# Mutating a minibinder against a bacterial polymer-forming cytoskeletal protein

The target was a bacterial polymer-forming cytoskeletal protein, or possibly one domain of it.

Target sequence: MRTGFSGSEETLLGRGAEFNGTLTFKDSVRIEGKLTGEISSDGTLIIGEGGEVQAEIKVDTVIIQGRLVGNVQAKSAVELHATGFLKGNVTTVSLNIHKGAIFNGTSSMPEGPITAQPPVQTSTLPDL

Starting binder sequence: SPPLPPIRMKKSPGKEPGNIEITVIVDRKFEEDINNVMNGALGMDILSLNIRPRGKDVVHIITVEEKDADEVFEFVKRELEKLGYKVEEIQ

A model of the two together, with the target as the first chain:
Amino acid sequence: MRTGFSGSEETLLGRGAEFNGTLTFKDSVRIEGKLTGEISSDGTLIIGEGGEVQAEIKVDTVIIQGRLVGNVQAKSAVELHATGFLKGNVTTVSLNIHKGAIFNGTSSMPEGPITAQPPVQTSTLPDL
Amino acid sequence: SPPLPPIRMKKSPGKEPGNIEITVIVDRKFEEDINNVMNGALGMDILSLNIRPRGKDVVHIITVEEKDADEVFEFVKRELEKLGYKVEEIQ
């Protein structure tokens, strides 16, 4: 039972749901529907088997059982499970890819503060 | 121009009986080429691939069943050599 300090609640974007925008969260989110945009958290993202995500991801840990297209920055880990599909570049300190998974991209290990500068694309965003 | 630095590879017993770990150690400056080779290995009959840092290097560990180890090892070695890398097999 995980009822400690941070809690164990999991927010669900269920099958049939579609979201376009920026998703932020604290603990964990499971996506079984479609999401386009950006995902940002210090917590865990789970893309379930029914999930279809096209987004730029900045999280602590991401577990991919469904489809992810986009770049991933995961502070602790990326777990690409047997049913998972990932297309894009991964920055993390642990990338685990299981038999059956499809990974089309590159992985890199995070550098120090040199990579902390915001990307140029933030200057083109409107008031989102 | 100077040749690419050597990439170290080895086979060792895996964590479970009957498995082999194929370890590939590369300077992180060249990890893009290694990622493409590893994507090819993922299409083979492997059990898993783990990628993690070790100092200035990136360590790739492919877990396979013993019967598949030679084929996967030779595939990775050949793909690296096609890109111009010299492969050093270590104990």
């Amino acid at each position: 039972m995980r009822t400690g300090f941070s809690g164990s609640e999991e927010t669900l974007l269920g099958r049939g749901a579609e979201f376009n925008g920026t998703l932020t969260f604290k603990d964990s989110v499971r996506i079984e529907g479609k999401l386009t945009g950006e995902i940002s958290s210090d917590g865990t993202l789970i893309i379930g088997e029914g999930g279809e995500v096209q987004a730029e991801i900045k999280v602590d840990t991401v577990i991919i059982q469904g489809r992810l297209v986009g770049n991933v920055q995961a502070k602790s880990a990326v777990e690409l499970h047997a049913t998972g599909f990932l297309k894009g570049n991964v920055t993390t300190v642990s990338l685990n890819i299981h038999k059956g998974a499809i990974f089309n991209g590159t992985s890199s290990m995070p550098e120090g503060p040199i990579t902390a500068q915001p990307p140029v694309q933030t200057s083109t965003l409107p008031d989102l | 121009s100077p040749p690419l630095p050597p990439i170290r590879m080895k086979k060792s017993p895996g964590k479970e009986p009957g498995n082999i770990e194929i370890t590939v150690i590369v300077d992180r400056k060249f990890e893009e080429d290694i990622n493409n080779v590893m994507n090819g290995a993922l299409g083979m009959d492997i059990l898993s691939l783990n990628i993690r840092p070790r100092g200035k290097d990136v360590v790739h560990i492919i877990t396979v069943e013993e019967k598949d180890a030679d084929e996967v090892f030779e595939f990775v070695k050949r793909e690296l050599e096609k890109l111009g890398y010299k492969v050093e097999e270590i104990q």

All structures and binding effects were predicted by computer rather than measured.

## Trial 1: S48->N and P53->A

Predicted affinity improved greatly over the starting design, and this variant became the reference. Both mutations lay in the binder's third strand, which paired with the target's backbone. S48 had only grazed the target, whereas N48 hydrogen-bonded to target N96, replacing a bond from binder N50.

P53 had packed against target V93 and M109. In a shifted pose, A53 kept the M109 contact and formed a backbone hydrogen bond with V93. Alanine has the backbone NH that proline lacks, which plausibly extended the strand pairing, although neither mutation was tested alone.

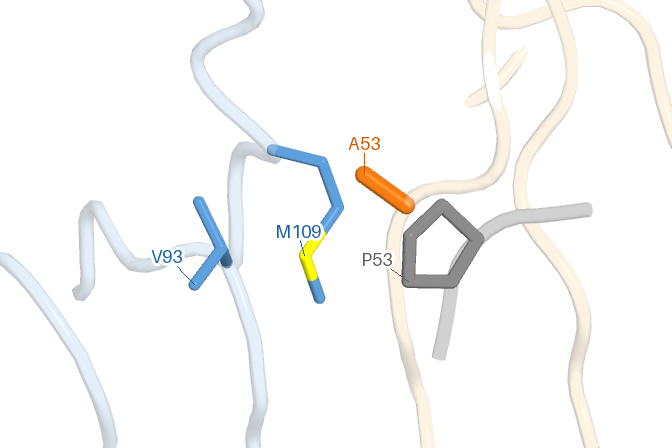
P53->A beside target V93 and M109, with the old side chain gray, the new one orange and target residues blue. Throughout, dashed lines are the polar contacts of just the one model drawn; the discussion ignores those that don't recur across predictions.

## Trial 2: N48->L and I51->L

The computed outcome, compared with the reference, was a large loss. L48 packed against target H98, but its hydrocarbon side chain could not keep the hydrogen bond to N96. Farther along the strand, L51 retained the backbone bond and packing with target L95 but lost isoleucine's contact with M109. The pose shifted, and the pair was discarded.

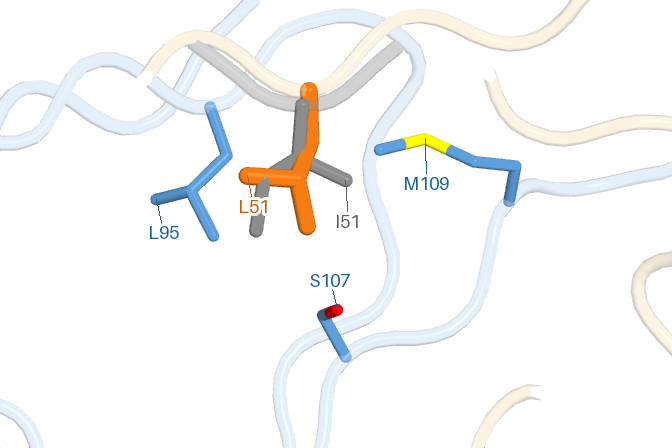
I51->L near target L95, S107 and M109, with the old binder laid onto the new pose.

## Trial 3: N48->Y and A53->V

The binder bearing these mutations was predicted to engage the target far less tightly than the reference. No reliable pose emerged, so the new contacts were unknown. Tyrosine may have been too bulky to replace the asparagine bonded to target N96, or branched valine may have crowded the space beside target V93 and M109. Neither was kept.

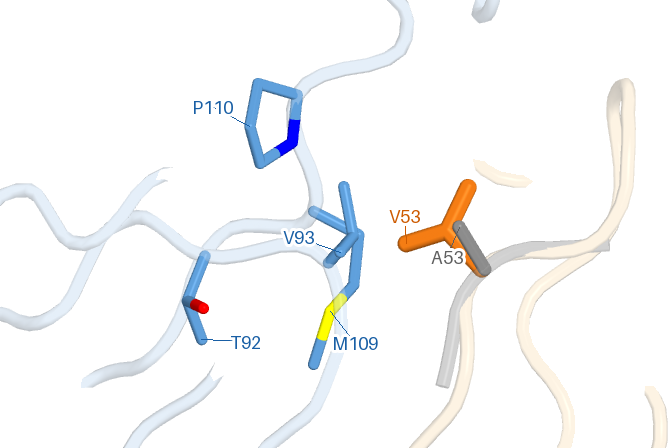
A53->V near target V93 and M109, with the variant laid onto the earlier pose.

## Trial 4: L49->E and I51->V

Modelled binding after these mutations was sharply reduced, and the reference stood. The variant could not be placed on the target with confidence. Binder L49 had packed against target I97, and I51 against target L95 and M109. Putting a charge at one hydrophobic contact while shortening the side chain at the other probably undermined the paired strand.

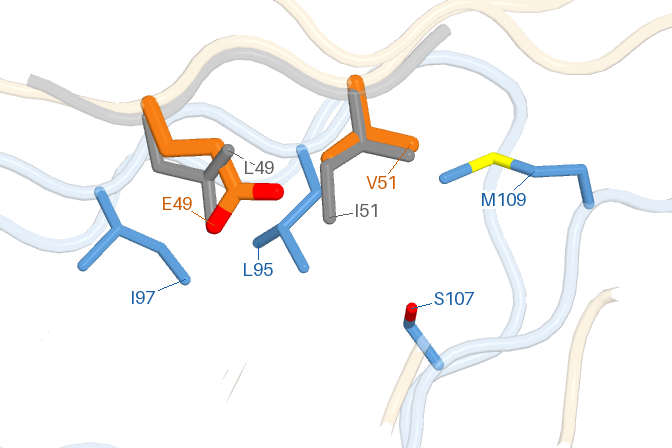
I51->V and L49->E near target L95, I97 and M109, with the variant laid onto the earlier pose.

## Trial 5: N50->I and G55->I

In a word, the prediction was worse, and by a wide margin. Again no dependable complex was obtained. Binder N50 had only brushed target S94, L95 and N96, and loop residue G55 had made no steady contact, so the old contacts did not explain the loss. The loop may have needed glycine's conformational freedom. Both mutations were dropped.

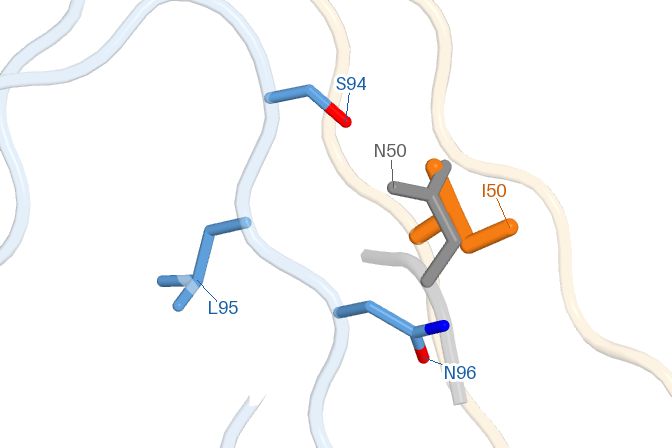
N50->I beside target S94, L95 and N96.

## Trial 6: L49->A and R52->Q

With these mutations in place, predicted binding fell steeply, and neither was retained. A49 preserved the backbone hydrogen bond with target I97, but its methyl group no longer packed against that residue. Position 52 barely reached the target as either arginine or glutamine. The lost hydrophobic contact was therefore the likelier cause, suggesting that backbone pairing alone was insufficient.

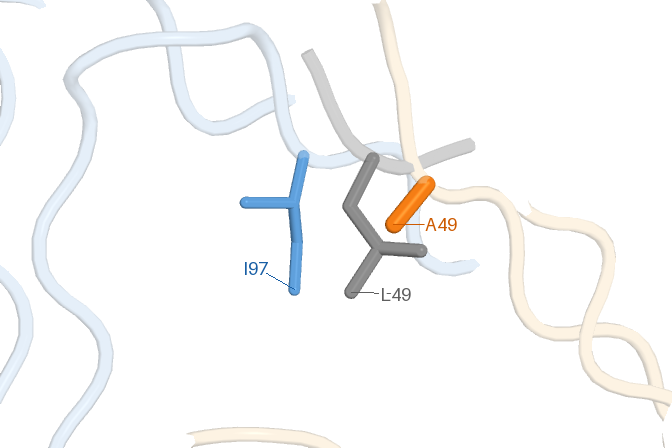
L49->A beside target I97.

## Trial 7: T23->S and R52->H

Predicted affinity improved over the reference, which this variant replaced. Position 23, in the binder's second strand, made no steady target contact before or after. H52 packed against target S94, which arginine had only skimmed, perhaps because a flat ring settles more readily on a small residue than a long, flexible chain does. Elsewhere, binder L42 gained packing with target F103, while binder I51 lost its contact with M109.

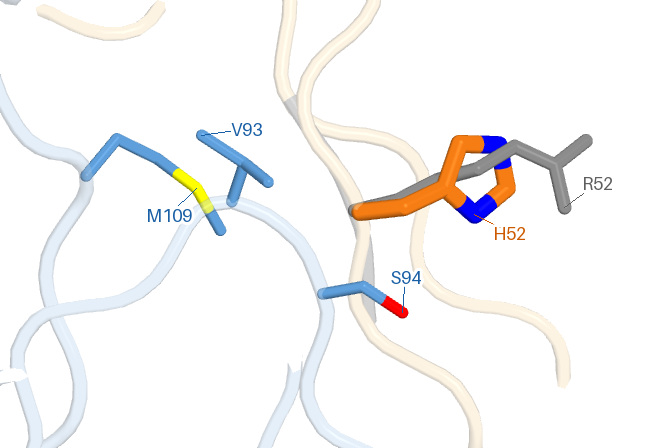
R52->H beside target V93, S94 and M109.

## Trial 8: N50->L and H52->Y

The modelled outcome relative to the reference was a gain, and both mutations were carried forward. L50 packed against target N96, where asparagine had made only glancing contact. Y52 kept a ring against target S94, and the pose shifted. Leucine's added packing offered a plausible explanation, since even a polar residue presents surface for close contact, but its share could not be separated from tyrosine's.

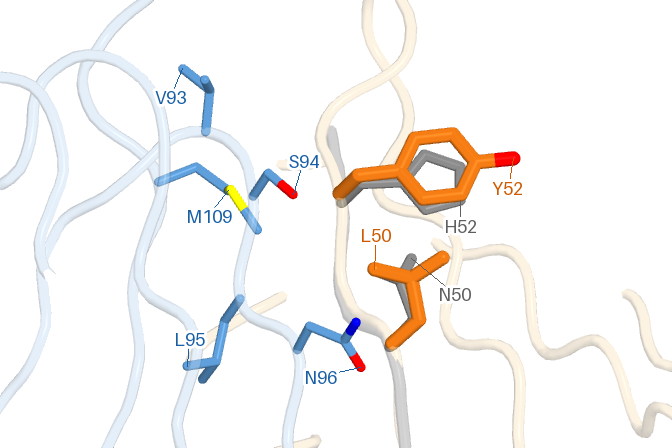
H52->Y and N50->L along target S94, L95 and N96.

## Trial 9: R28->E and L49->Q

This binder was expected to hold the target much less tightly than the reference and was set aside. In the reference, binder loop residue R28 donated a hydrogen bond to the backbone of target P110. Glutamate could not do so and barely met the target. Polar Q49 kept the backbone bond with target I97 but gave up leucine's packing. Either loss could have mattered.

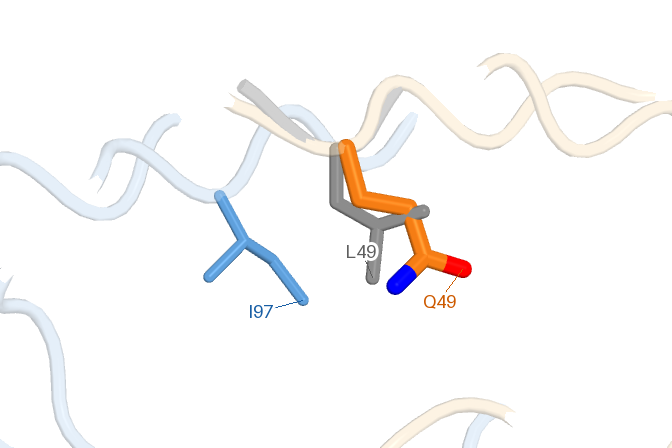
L49->Q beside target I97, with the old binder laid onto the new pose.

## Trial 10: R28->D and I51->Y

Binding after this pair was computed to be greatly reduced, leaving the reference unchanged. D28 exchanged the bond to target P110 for packing against I114. Y51 kept isoleucine's contacts with target L95 and M109 and added others with S94 and S107. However, the pose shifted and binder N35 lost its packing on target T106. The large ring may have gained its contacts at the expense of the surrounding fit.

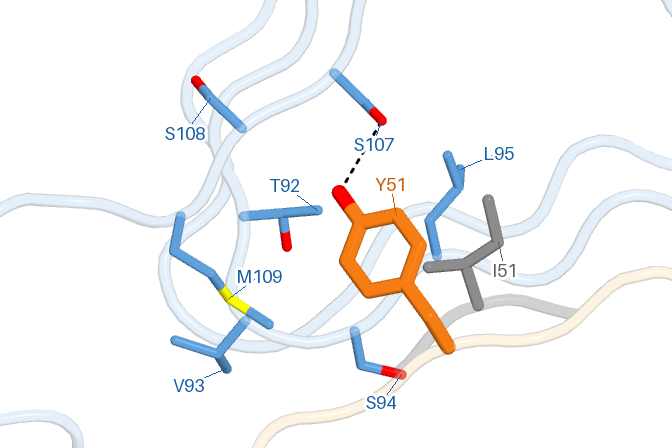
I51->Y among target S94, L95, S107 and M109.

## Trial 11: D45->N and L50->V

The predicted result, put briefly, was much worse. Binder loop residue D45 had formed a salt bridge with target K99, and neutral asparagine left only a hydrogen bond. V50 still packed against target N96, though with a shorter side chain. The missing charge pairing was the more evident cost, and the variant was abandoned.

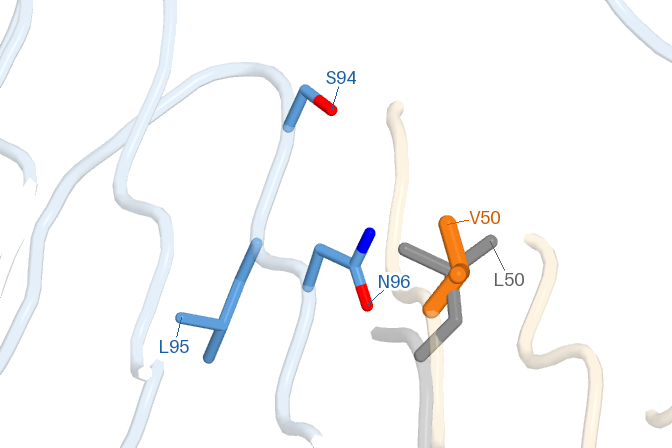
L50->V beside target S94, L95 and N96.

## Trial 12: I46->E and L49->I

With this pair in place, modelled binding dropped markedly, so the reference was kept. Binder loop position 46 stayed at the fringe of target K99, and glutamate made no salt bridge there. I49 held the backbone bond with target I97 but lost the packing, suggesting that shape mattered as well as hydrophobicity. The bonds from binder D45 to target K99 and binder N48 to target N96 also vanished, while binder E31 gained contacts with target S108 and M109.

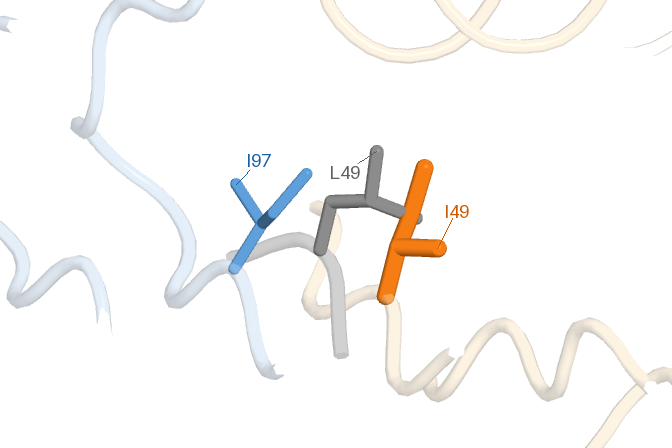
L49->I beside target I97.

## Trial 13: N48->G and Y52->W

Predicted affinity remained about level with the reference, which stayed in place. Glycine gave up the hydrogen bond to target N96. The larger ring of W52 packed against target A116 as well as S94, and binder R28 gained a bond to the backbone of target M109. Either these gains offset the loss, or the N48 bond contributed little in this setting.

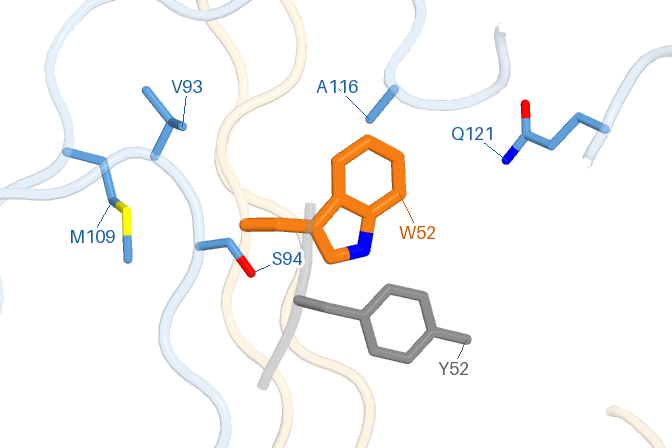
Y52->W near target S94, M109 and A116.

## Trial 14: N48->S and L50->Q

Against the reference, the computed outcome was a heavy loss, and the pair was rejected. S48 lost the hydrogen bond to target N96, while Q50 merely brushed the residue that leucine had packed against. Both contacts with N96 thus disappeared together. Because glycine had been tolerated at binder position 48, albeit alongside W52, the loss of L50 seemed the likelier cause.

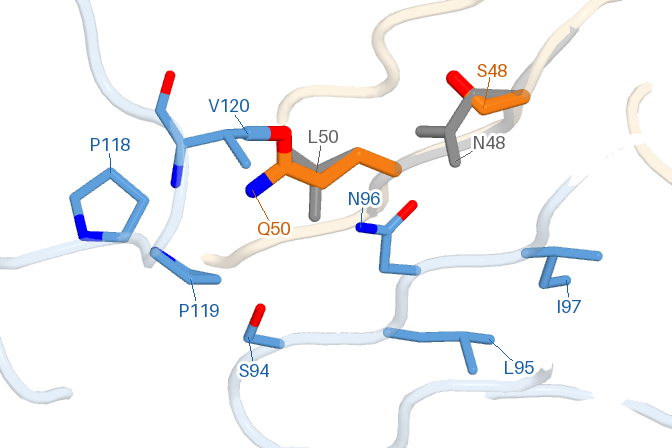
L50->Q and N48->S along target S94 to I97, with the old binder laid onto the new pose.

## Trial 15: R28->M and L49->Y

The binder carrying these mutations was predicted to bind far more weakly than the reference and went no further. M28 packed against target P110 and E111 but lacked arginine's hydrogen bond. Y49 kept both the backbone bond and the packing with target I97, yet binder N35 lost its packing on target T106. Touching I97 was apparently no guarantee of success, whether because the ring fitted poorly or because arginine was missed.

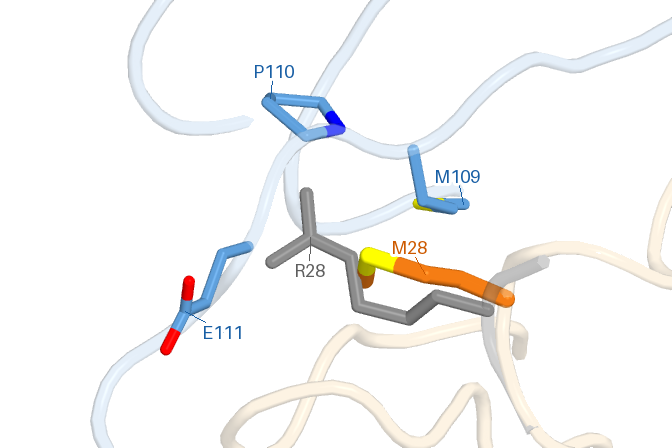
R28->M near target M109, P110 and E111, with the old binder laid onto the new pose.

## Trial 16: R28->E and D45->E

Predicted binding after these mutations was reduced, and the reference held. E45 preserved the salt bridge with target K99, whereas E28 again lost the bond to target P110 and brought a negative charge near target E111. This pointed to position 28, although the longer acid at position 45 might also have contributed.

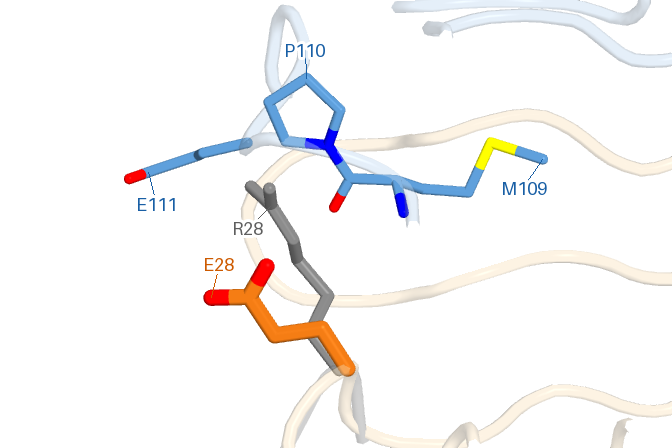
R28->E near target M109, P110 and E111, with the old binder laid onto the new pose.

## Trial 17: E31->D and Y52->H

In a word, the prediction was better, and the variant became the reference. Position 31, in the binder's first helix, only grazed target S107 with either acid, and H52 packed against target S94 as tyrosine had. As the pose shifted, binder E32 gained packing on target S108, and binder N35 lost its bond to the S107 side chain. These contacts did not clearly explain the gain.

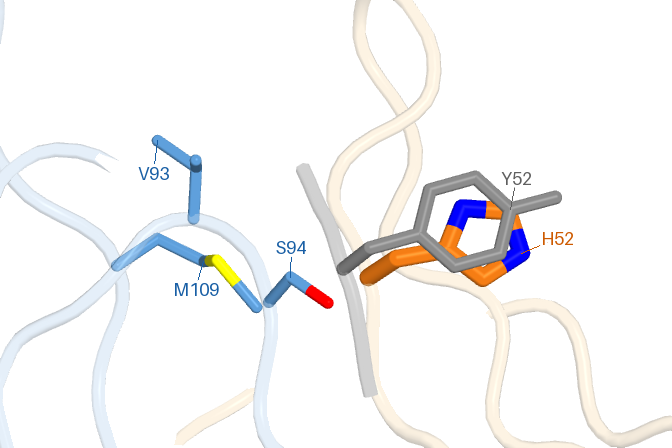
Y52->H beside target V93, S94 and M109.

## What the predictions favored

The design from trial 17 was the best overall, with a confidently modelled interface and predicted binding far better than at the start. It carried T23->S, E31->D, S48->N, N50->L, R52->H and P53->A.

Final binder sequence: SPPLPPIRMKKSPGKEPGNIEISVIVDRKFDEDINNVMNGALGMDILNLLIHARGKDVVHIITVEEKDADEVFEFVKRELEKLGYKVEEIQ

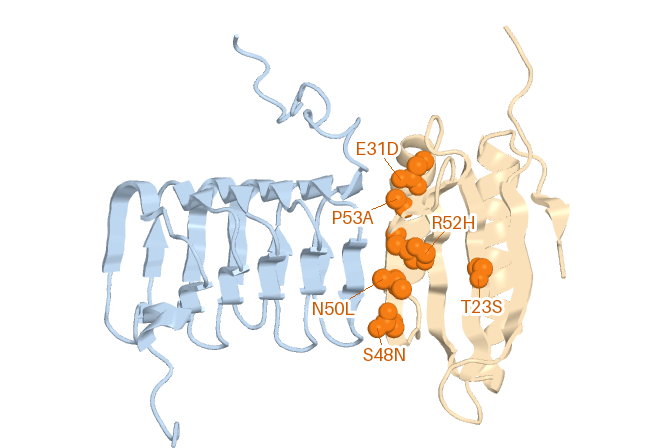
The final complex, with the target pale blue, the binder pale orange and the side chains that differ from the start as orange spheres.

The predictions favored a binder strand whose L47, L49, I51 and A53 paired through the backbone with target K99, I97, L95 and V93, respectively. Along it they preferred leucine at 49 against target I97, isoleucine at 51 against L95, leucine at 50 against N96, a ring at 52 over S94 and a small residue with a free backbone NH at 53. Asparagine at 48 bonded usefully to target N96 but appeared replaceable in one setting.

Around the strand, the models favored an acid at binder position 45 for target K99 and arginine at 28 for the backbone of target P110. Binder N35 and N39 bonded to the backbone of target S107 and G105, while binder L42 and V58 packed on target I97 and M109, though these four were never varied.

Because mutations came in pairs, individual preferences remained inferences. The predictions argued against replacing L49, I51 or R28, neutralizing D45, or placing valine at 53, and they did not reward extra contacts that came with a disturbed fit.